Reading a minibinder interface on a mite SCP domain

The binder covers a largely nonpolar surface of an SCP domain-containing protein from Leptotrombidium deliense, spanning the target's N-terminus, a strand edge and neighbouring helices. All structures and outcomes here are computed, and none has been tested experimentally.

Target sequence: MKINQTVCEHAVKRVTELSEKCLFDHSGNKGSGYGENLAAGPTECEANVKLWTDEKPLYNSSNTEWQAEAGHYTQVVWKDSLDLCCAQASHCKYKTVTLCSYYPHGNVIGKFNDNV

Starting binder, a 93-residue minibinder: KVIFFSEFANSLERLFLIFKVQARLDKVKKNPKNKKIYKSILKEFRKVKKKDKGKDDRDISLLEILLALLKKMLEEIEKDDDDDDEGDVGDND

Co-folded model of the target and the binder:
């Protein structure tokens, strides 16, 4: 997985929108073709990724449907997501929000077994 | 304030590759088909995880090689999804 400047532009746009509008959701990412992980609180890169990968025990490898409780983990490890970038901003409610964007998006129904 | 993680690009790429490799290792561990190859991959992966992060571009290349090998092993597992030859499994293909 490689850092991609086009993905970085998307991640910055998204985290800026969340910061300026006091949002914490994926509604502004709908239909973009980017996968997205959000975290609130930690400022360190590794600490934010750990919040997402800590969902790993919740992932059931025998289930190929959407598993919302492990969705951050499955996106982190999604094989076919080749590009990423992360951005962080101050937030009205959560102090700090970290956002990673992925391209192509992961968590595609029917493709979990091949990508996770 | 908006902070851009591009300054740590190699560290971020390495971190995500480590998790990608670990996920496939865990999957192969359930039925490795070739335990010798599995243990070799695991040994090399552990060496990469112990290194100082982000200092060696070869870590990223090695992690990509390990990921490709693990994908190949998973494809073999899926082909042989009910073949339980505990005495016959020695193929290194």
């Amino acid at each position: 997985m490689k850092i991609n400047q086009t993905v970085c532009e998307h991640a910055v746009k998204r985290v800026t929108e969340l910061s300026e509008k006091c949002l914490f959701d994926h509604s502004g990412n709908k239909g973009s073709g980017y996968g997205e992980n959000l975290a609130a609180g930690p400022t360190e890169c590794e600490a934010n990724v750990k919040l997402w990968t800590d969902e790993k025990p919740l992932y059931n490898s025998s289930n190929t449907e959407w598993q919302a409780e492990a969705g951050h983990y499955t996106q982190v490890v999604w094989k076919d997501s080749l590009d990423l970038c992360c951005a962080q901003a101050s937030h009205c409610k959560y102090k700090t929000v970290t956002l990673c964007s992925y391209y192509p998006h992961g968590n595609v129904i029917g493709k979990f077994n091949d990508n996770v | 304030k908006v902070i851009f993680f591009s300054e740590f690009a190699n560290s971020l790429e390495r971190l995500f590759l480590i998790f990608k490799v670990q996920a496939r290792l865990d999957k192969v561990k359930k039925n490795p088909k070739n335990k010798k190859i599995y243990k070799s991959i695991l040994k090399e992966f552990r060496k990469v995880k112990k290194k100082d992060k982000g200092k060696d571009d070869r870590d990223i290349s090695l992690l990509e090689i390990l990921l490709a090998l693990l994908k190949k092993m998973l494809e073999e597992i899926e082909k042989d999804d009910d073949d339980d030859d505990e005495g016959d499994v020695g193929d290194n293909d």

Each round alters the working design, the best so far. Substitutions are always in the binder, while abbreviated residue names belong to the target unless marked as the binder's.

Round 1. Will leucine 62 to lysine and lysine 71 to aspartate let the binder engage the target more strongly? The leucine makes no lasting contact, and the lysine lies against Lys79.

Prediction: Yes, more strongly, and this becomes the working design. Position 62 stays off the target, and the aspartate only grazes Lys79. Removing repulsion between two positive charges may help, though neither substitution is tested alone.

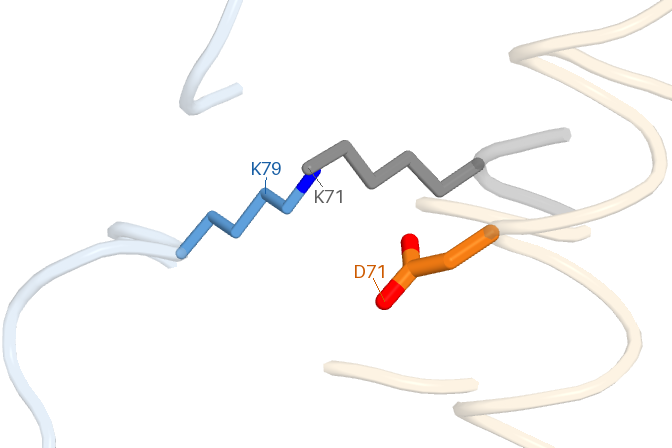
Lysine 71 to aspartate beside Lys79, with the old side chain gray, the new one orange and target residues blue. Dashes in these pictures mark polar contacts in a single prediction; a bond that most other predictions lack is treated as absent in the text.

Round 2. Is the effect of alanine 9 to glutamate and lysine 20 to serine positive, negative or null? The alanine brushes Ile3. The lysine contacts Met1 and Val77 and hydrogen-bonds to the backbone of Trp78 and Ser81.

Prediction: Negative for affinity. The glutamate reaches Ile3, while the serine loses those bonds. A charge placed against nonpolar Ile3 is a plausible cost.

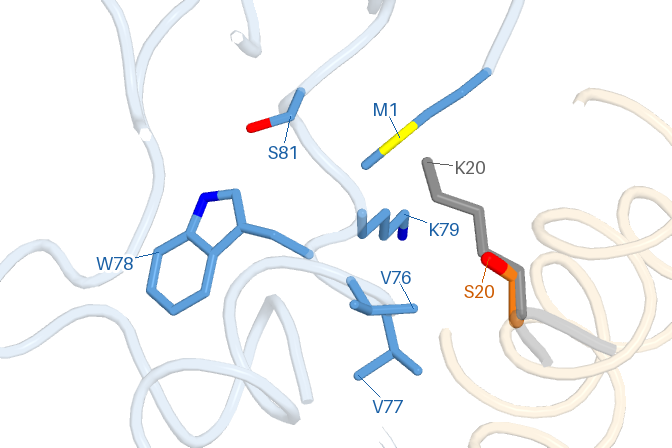
Lysine 20 to serine, with Met1, Val77, Trp78 and Ser81.

Round 3. Is a variant with phenylalanine 16 to tyrosine, arginine 24 to lysine and aspartate 71 to glutamate a stronger binder? The phenylalanine nestles among Met1, Val49, Val76, Leu84 and Tyr102. The arginine rests on Lys79, which the aspartate grazes.

Prediction: No, it is much weaker. The tyrosine keeps those neighbours and hydrogen-bonds to Tyr102, while positions 24 and 71 merely brush the target. Crowding by the hydroxyl or loss of the arginine's contact could be responsible.

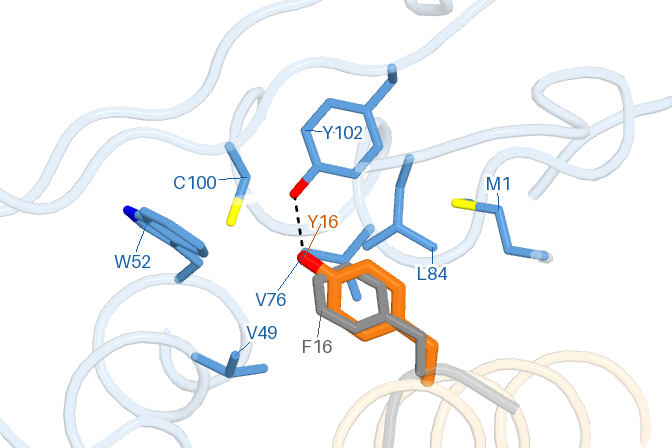
Phenylalanine 16 to tyrosine among Met1, Val49, Val76, Leu84 and Tyr102.

Round 4. Phenylalanine 19 to leucine, arginine 24 to asparagine and serine 40 to lysine would impair recognition of the target. True? The phenylalanine covers Val49, Thr53 and Val76, the arginine meets Lys79, and the serine has no steady partner.

Prediction: True, recognition is impaired. The leucine gives up Val49, and neither the asparagine nor the lysine holds a contact. The asparagine may be too short to replace arginine.

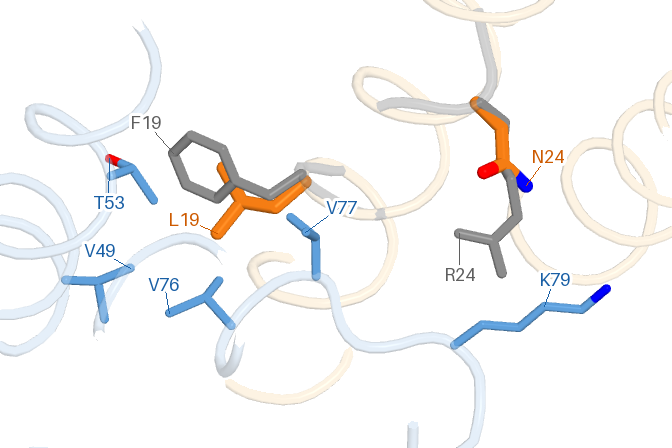
Phenylalanine 19 to leucine and arginine 24 to asparagine, with Val49, Thr53, Val76 and Lys79.

Round 5. Suppose alanine 23 to leucine and aspartate 26 to tryptophan are introduced. What happens to binding? The alanine sits on Val77, and the aspartate forms a salt bridge with Lys56.

Prediction: It probably weakens greatly. The binder has no reliable placement, so new contacts cannot be read. Tryptophan cannot keep the salt bridge, and its bulk may be hard to accommodate.

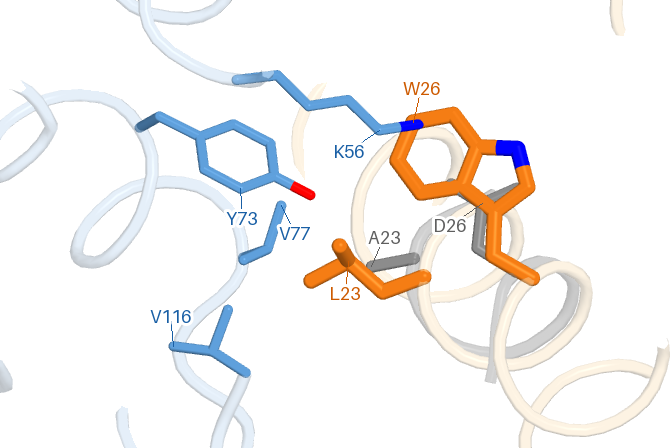
Alanine 23 to leucine and aspartate 26 to tryptophan, laid onto the earlier pose near Lys56 and Val77.

Round 6. Following leucine 12 to glutamate, phenylalanine 16 to methionine and lysine 53 to glutamate, how does the binder compare with the working design? The leucine touches Ile3, Cys45, Leu84 and Cys86, the phenylalanine fills its pocket by Tyr102, and the lysine is free of the target.

Prediction: It binds far worse, and its position is again uncertain. Burying a charge at position 12 is a likely cause, though the methionine may contribute.

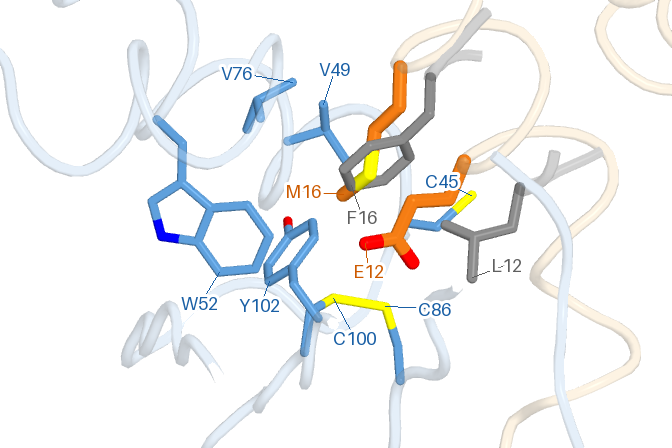
Phenylalanine 16 to methionine and leucine 12 to glutamate, with Cys45, Val49, Cys86 and Tyr102.

Round 7. Will phenylalanine 5 to tryptophan, phenylalanine 8 to tryptophan and lysine 20 to glutamate strengthen engagement? The first ring touches Val12 and Cys85, the second touches Cys45, and the lysine bonds to the backbone around Trp78.

Prediction: No, it binds about as strongly, so the working design stays. Tryptophan 5 lies on Cys45, Cys86, Gln88 and Thr98, tryptophan 8 keeps Cys45, and the glutamate bonds to Met1's backbone. Larger rings appear to fit, and the lysine's bonds look replaceable.

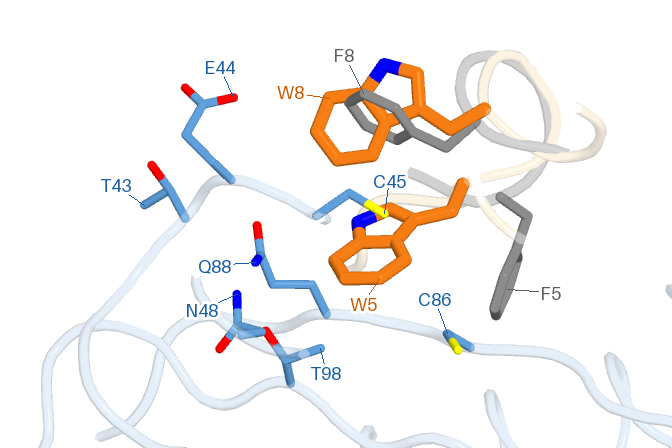
Phenylalanines 5 and 8 to tryptophan, with Cys45, Cys86, Gln88 and Thr98.

Round 8. Is the effect of phenylalanine 4 to isoleucine and arginine 24 to asparagine positive, negative or null? They currently lean on Gln88 and Lys79, respectively.

Prediction: Strongly negative for affinity. The isoleucine meets Val12 instead, and the asparagine loses contact. Every variant lacking this arginine has fared worse, suggesting that it matters, although the missing ring may add to the damage.

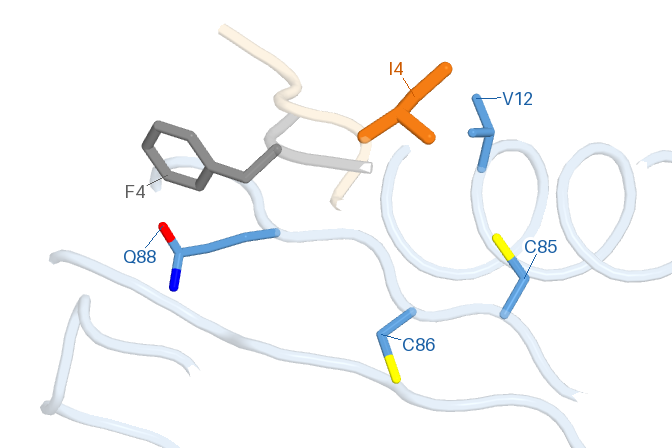
Phenylalanine 4 to isoleucine, with Val12, Cys85, Cys86 and Gln88.

Round 9. Is a variant with phenylalanine 16 to histidine and glutamate 64 to glutamine a stronger binder? The phenylalanine occupies the pocket lined by Met1, Val49, Val76, Leu84 and Tyr102, while the glutamate has no steady partner.

Prediction: Yes, stronger, and both substitutions carry forward. The histidine keeps all those neighbours except Val49 and hydrogen-bonds to Tyr102, and the glutamine bonds to Met1's backbone. Tyrosine also bonded to Tyr102, so the smaller ring or the glutamine may make the difference.

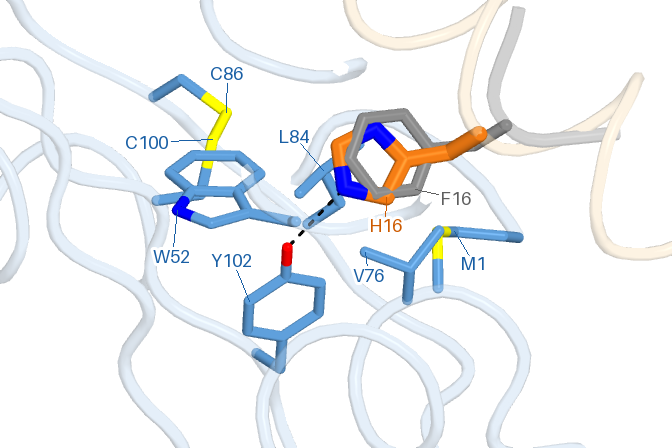
Phenylalanine 16 to histidine, with Met1, Val76, Leu84 and Tyr102.

Round 10. Leucine 15 to isoleucine and aspartate 26 to glutamate would impair recognition. True? The leucine covers Cys45, Glu46 and Val49, and the aspartate pairs with Lys56.

Prediction: True, recognition suffers. Both replacements keep the same partners, so their contacts do not explain the decline. Elsewhere, the binder's Phe8 loses Ala87 and Gln88, hinting at a subtle shift.

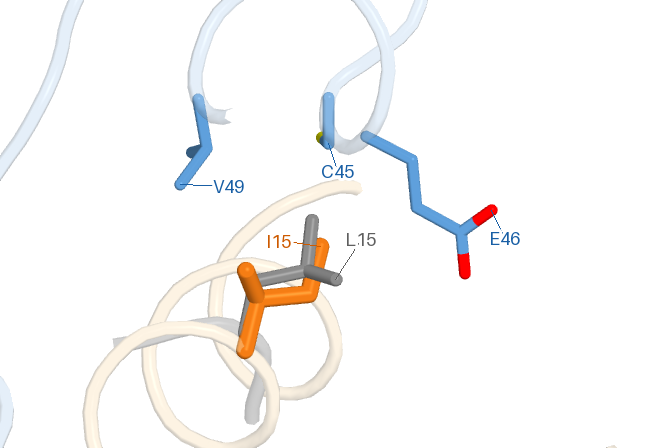
Leucine 15 to isoleucine, with Cys45, Glu46 and Val49.

Round 11. Suppose alanine 9 to leucine, glutamate 13 to leucine and aspartate 82 to lysine are introduced. What happens to binding? The alanine brushes Ile3, the glutamate lies on Lys2 and Ile3, and the aspartate is clear of the target.

Prediction: It likely improves, giving a new working design. Leucine 9 contacts Ile3, Cys85 and Cys86, and leucine 13 contacts Met1, Lys2, Ile3 and Leu84. The lysine stays unengaged. Together the leucines probably bury more of this nonpolar patch.

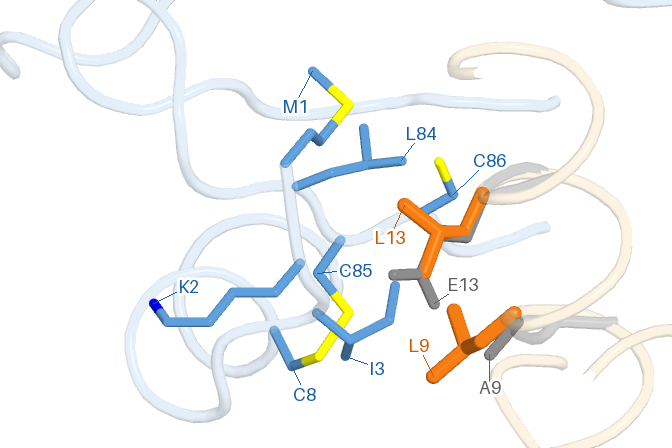
Glutamate 13 and alanine 9 to leucine, with Met1, Ile3, Leu84, Cys85 and Cys86.

Round 12. Following serine 11 to isoleucine, leucine 12 to isoleucine and aspartate 71 to tryptophan, how does the binder compare with the working design? The serine touches Cys45, the leucine touches Cys45 and Cys86, and the aspartate grazes Lys79.

Prediction: It binds worse. Position 11 keeps Cys45, position 12 adds Val49 and Cys100, and the tryptophan settles on Lys79. The binder's Gln64 loses its bond to Met1, which may count against the extra packing.

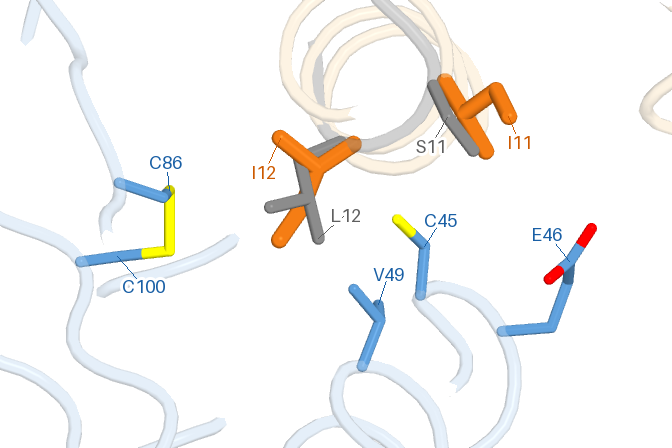
Leucine 12 and serine 11 to isoleucine, with Cys45, Val49, Cys86 and Cys100.

Round 13. Will phenylalanine 8 to aspartate and leucine 9 to valine strengthen engagement? The ring spans Cys45, Cys86, Ala87 and Gln88, and the leucine reaches Ile3, Cys85 and Cys86.

Prediction: No, it binds less strongly. The aspartate scarcely meets Cys45, and the valine retains only Ile3. Both seem too short to cover the strand.

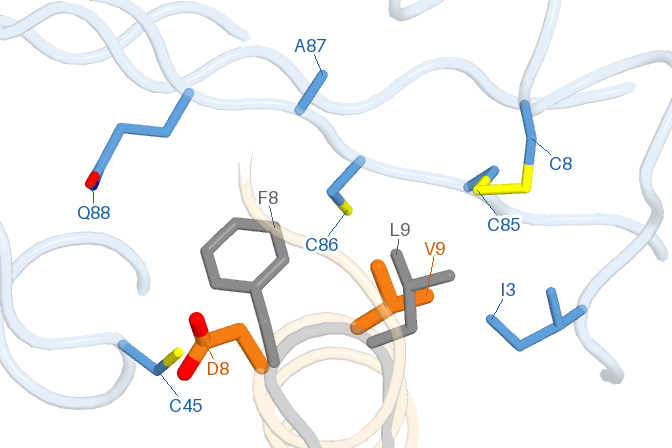
Leucine 9 to valine and phenylalanine 8 to aspartate, with Ile3, Cys45, Cys86 and Gln88.

Round 14. Is the effect of leucine 12 to isoleucine and aspartate 81 to glutamate positive, negative or null? The leucine touches Cys45 and Cys86, and the aspartate has no lasting contact.

Prediction: Null for affinity, so neither is kept. The isoleucine again adds Val49 and Cys100, and the glutamate stays free. This suggests that round 12's decline comes from position 11 or 71.

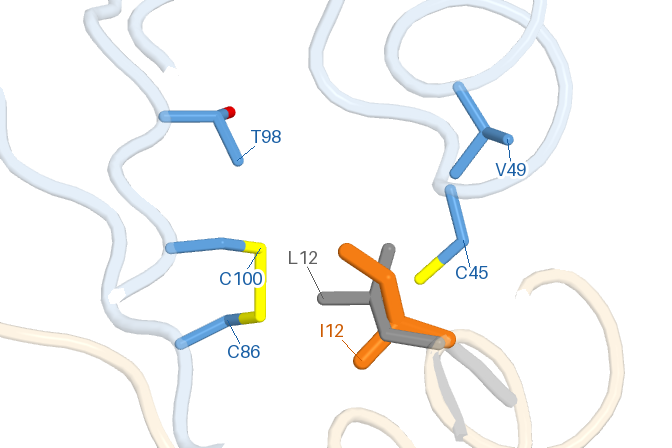
Leucine 12 to isoleucine, with Cys45, Val49, Cys86 and Cys100.

Round 15. Is a variant with leucine 12 to isoleucine and alanine 23 to arginine a stronger binder? The leucine rests on Cys45 and Cys86, and the alanine on Val77.

Prediction: No, it binds about as well and is set aside. The isoleucine packs as before, while the arginine keeps Val77 and reaches Val116, bonding to its backbone. Position 23 apparently has room, which points toward the tryptophan in round 5.

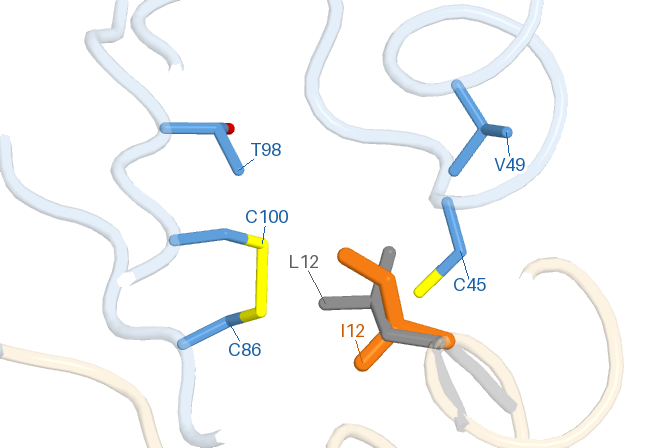
Leucine 12 to isoleucine near Cys45, Val49, Cys86 and Thr98.

Round 16. Phenylalanine 8 to arginine, leucine 12 to alanine and lysine 20 to valine would impair recognition. True? The first two share Cys45 and Cys86, and the lysine contacts Met1, Val77 and Trp78's backbone.

Prediction: True, and severely. The arginine hydrogen-bonds to Gln88 and Thr43's backbone, the alanine hardly reaches the target, and the valine keeps only Met1. Polar bonds probably cannot repay the lost nonpolar cover.

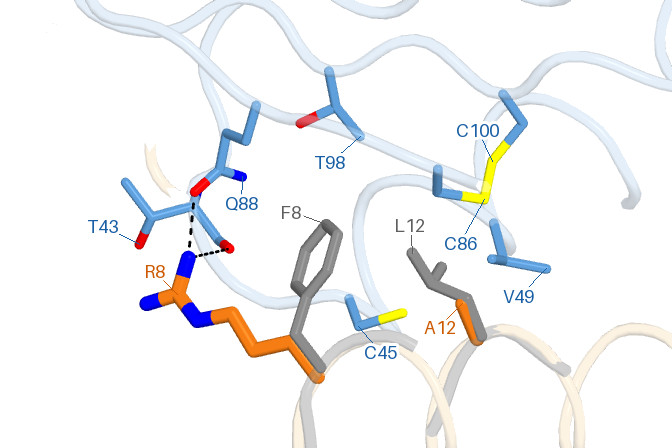
Phenylalanine 8 to arginine and leucine 12 to alanine, with Thr43, Cys45, Cys86 and Gln88.

Round 17. Suppose alanine 23 to arginine, asparagine 34 to aspartate and glutamate 78 to leucine are introduced. What happens to binding? The alanine touches Val77, the asparagine is unengaged, and the glutamate sits near the similarly charged Asp114.

Prediction: Probably little change, and the working design stands. The arginine adds Val116, and the other two make no steady contact. The repulsion at Asp114 seems to cost little.

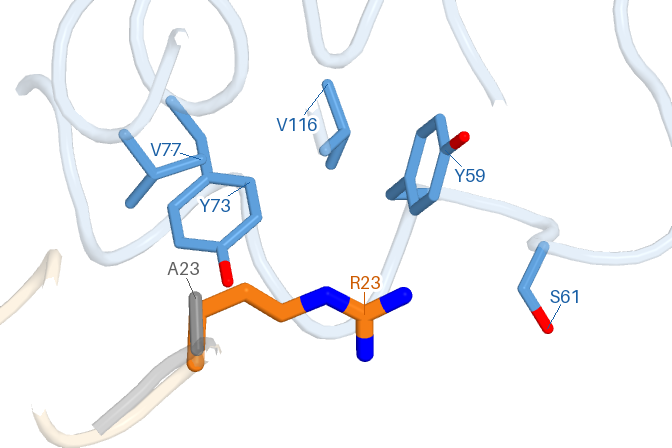
Alanine 23 to arginine, with Tyr73, Val77 and Val116.

Round 18. Following phenylalanine 19 to asparagine and lysine 20 to alanine, how does the binder compare with the working design? The ring covers Val49 and Thr53, and the lysine contacts Met1, Val77 and Trp78's backbone.

Prediction: It binds comparably and is not adopted. The asparagine keeps only Thr53, and the alanine just brushes Val77. Both original side chains look dispensable, which shifts suspicion to position 9 in round 2 and position 24 in round 4.

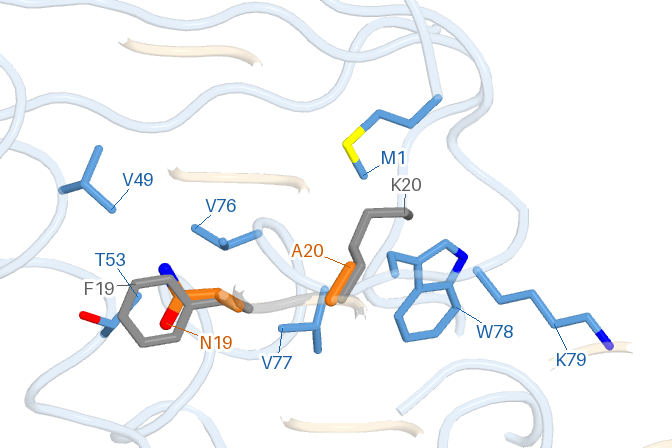
Phenylalanine 19 to asparagine and lysine 20 to alanine, with Met1, Val49, Thr53 and Val77.

The best design overall combines the substitutions of rounds 1, 9 and 11. It is predicted to bind far better than the start, with a confidently modelled interface.

Its sequence: KVIFFSEFLNSLLRLHLIFKVQARLDKVKKNPKNKKIYKSILKEFRKVKKKDKGKDDRDISKLQILLALLDKMLEEIEKDDKDDDEGDVGDND

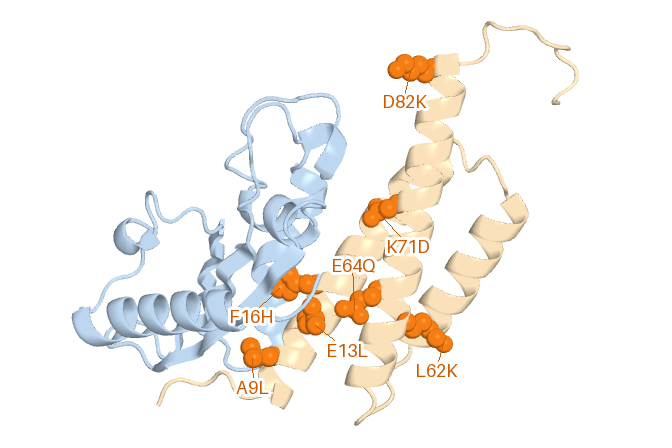
The final complex, with the target pale blue, the binder pale orange and side chains that differ from the start as orange spheres.

The predictions favor a nonpolar face on the binder's first helix: an aromatic ring at 8, leucines at 9 and 13, leucine or isoleucine at 12, and leucine at 15. These cover the target's N-terminus, Cys45, Val49 and the strand from Leu84 to Gln88, alongside the binder's Phe4. Around this core they favor histidine at 16 by Tyr102, paired with glutamine at 64 by Met1, as well as arginine at 24 and aspartate at 71 near Lys79, and aspartate at 26 for Lys56. Binder positions 19, 20 and 23 appear more forgiving. Although the substitutions come in groups, the predictions argue against charged or shortened side chains at 8, 9 and 12, replacing the arginine at 24, and bulk at 26.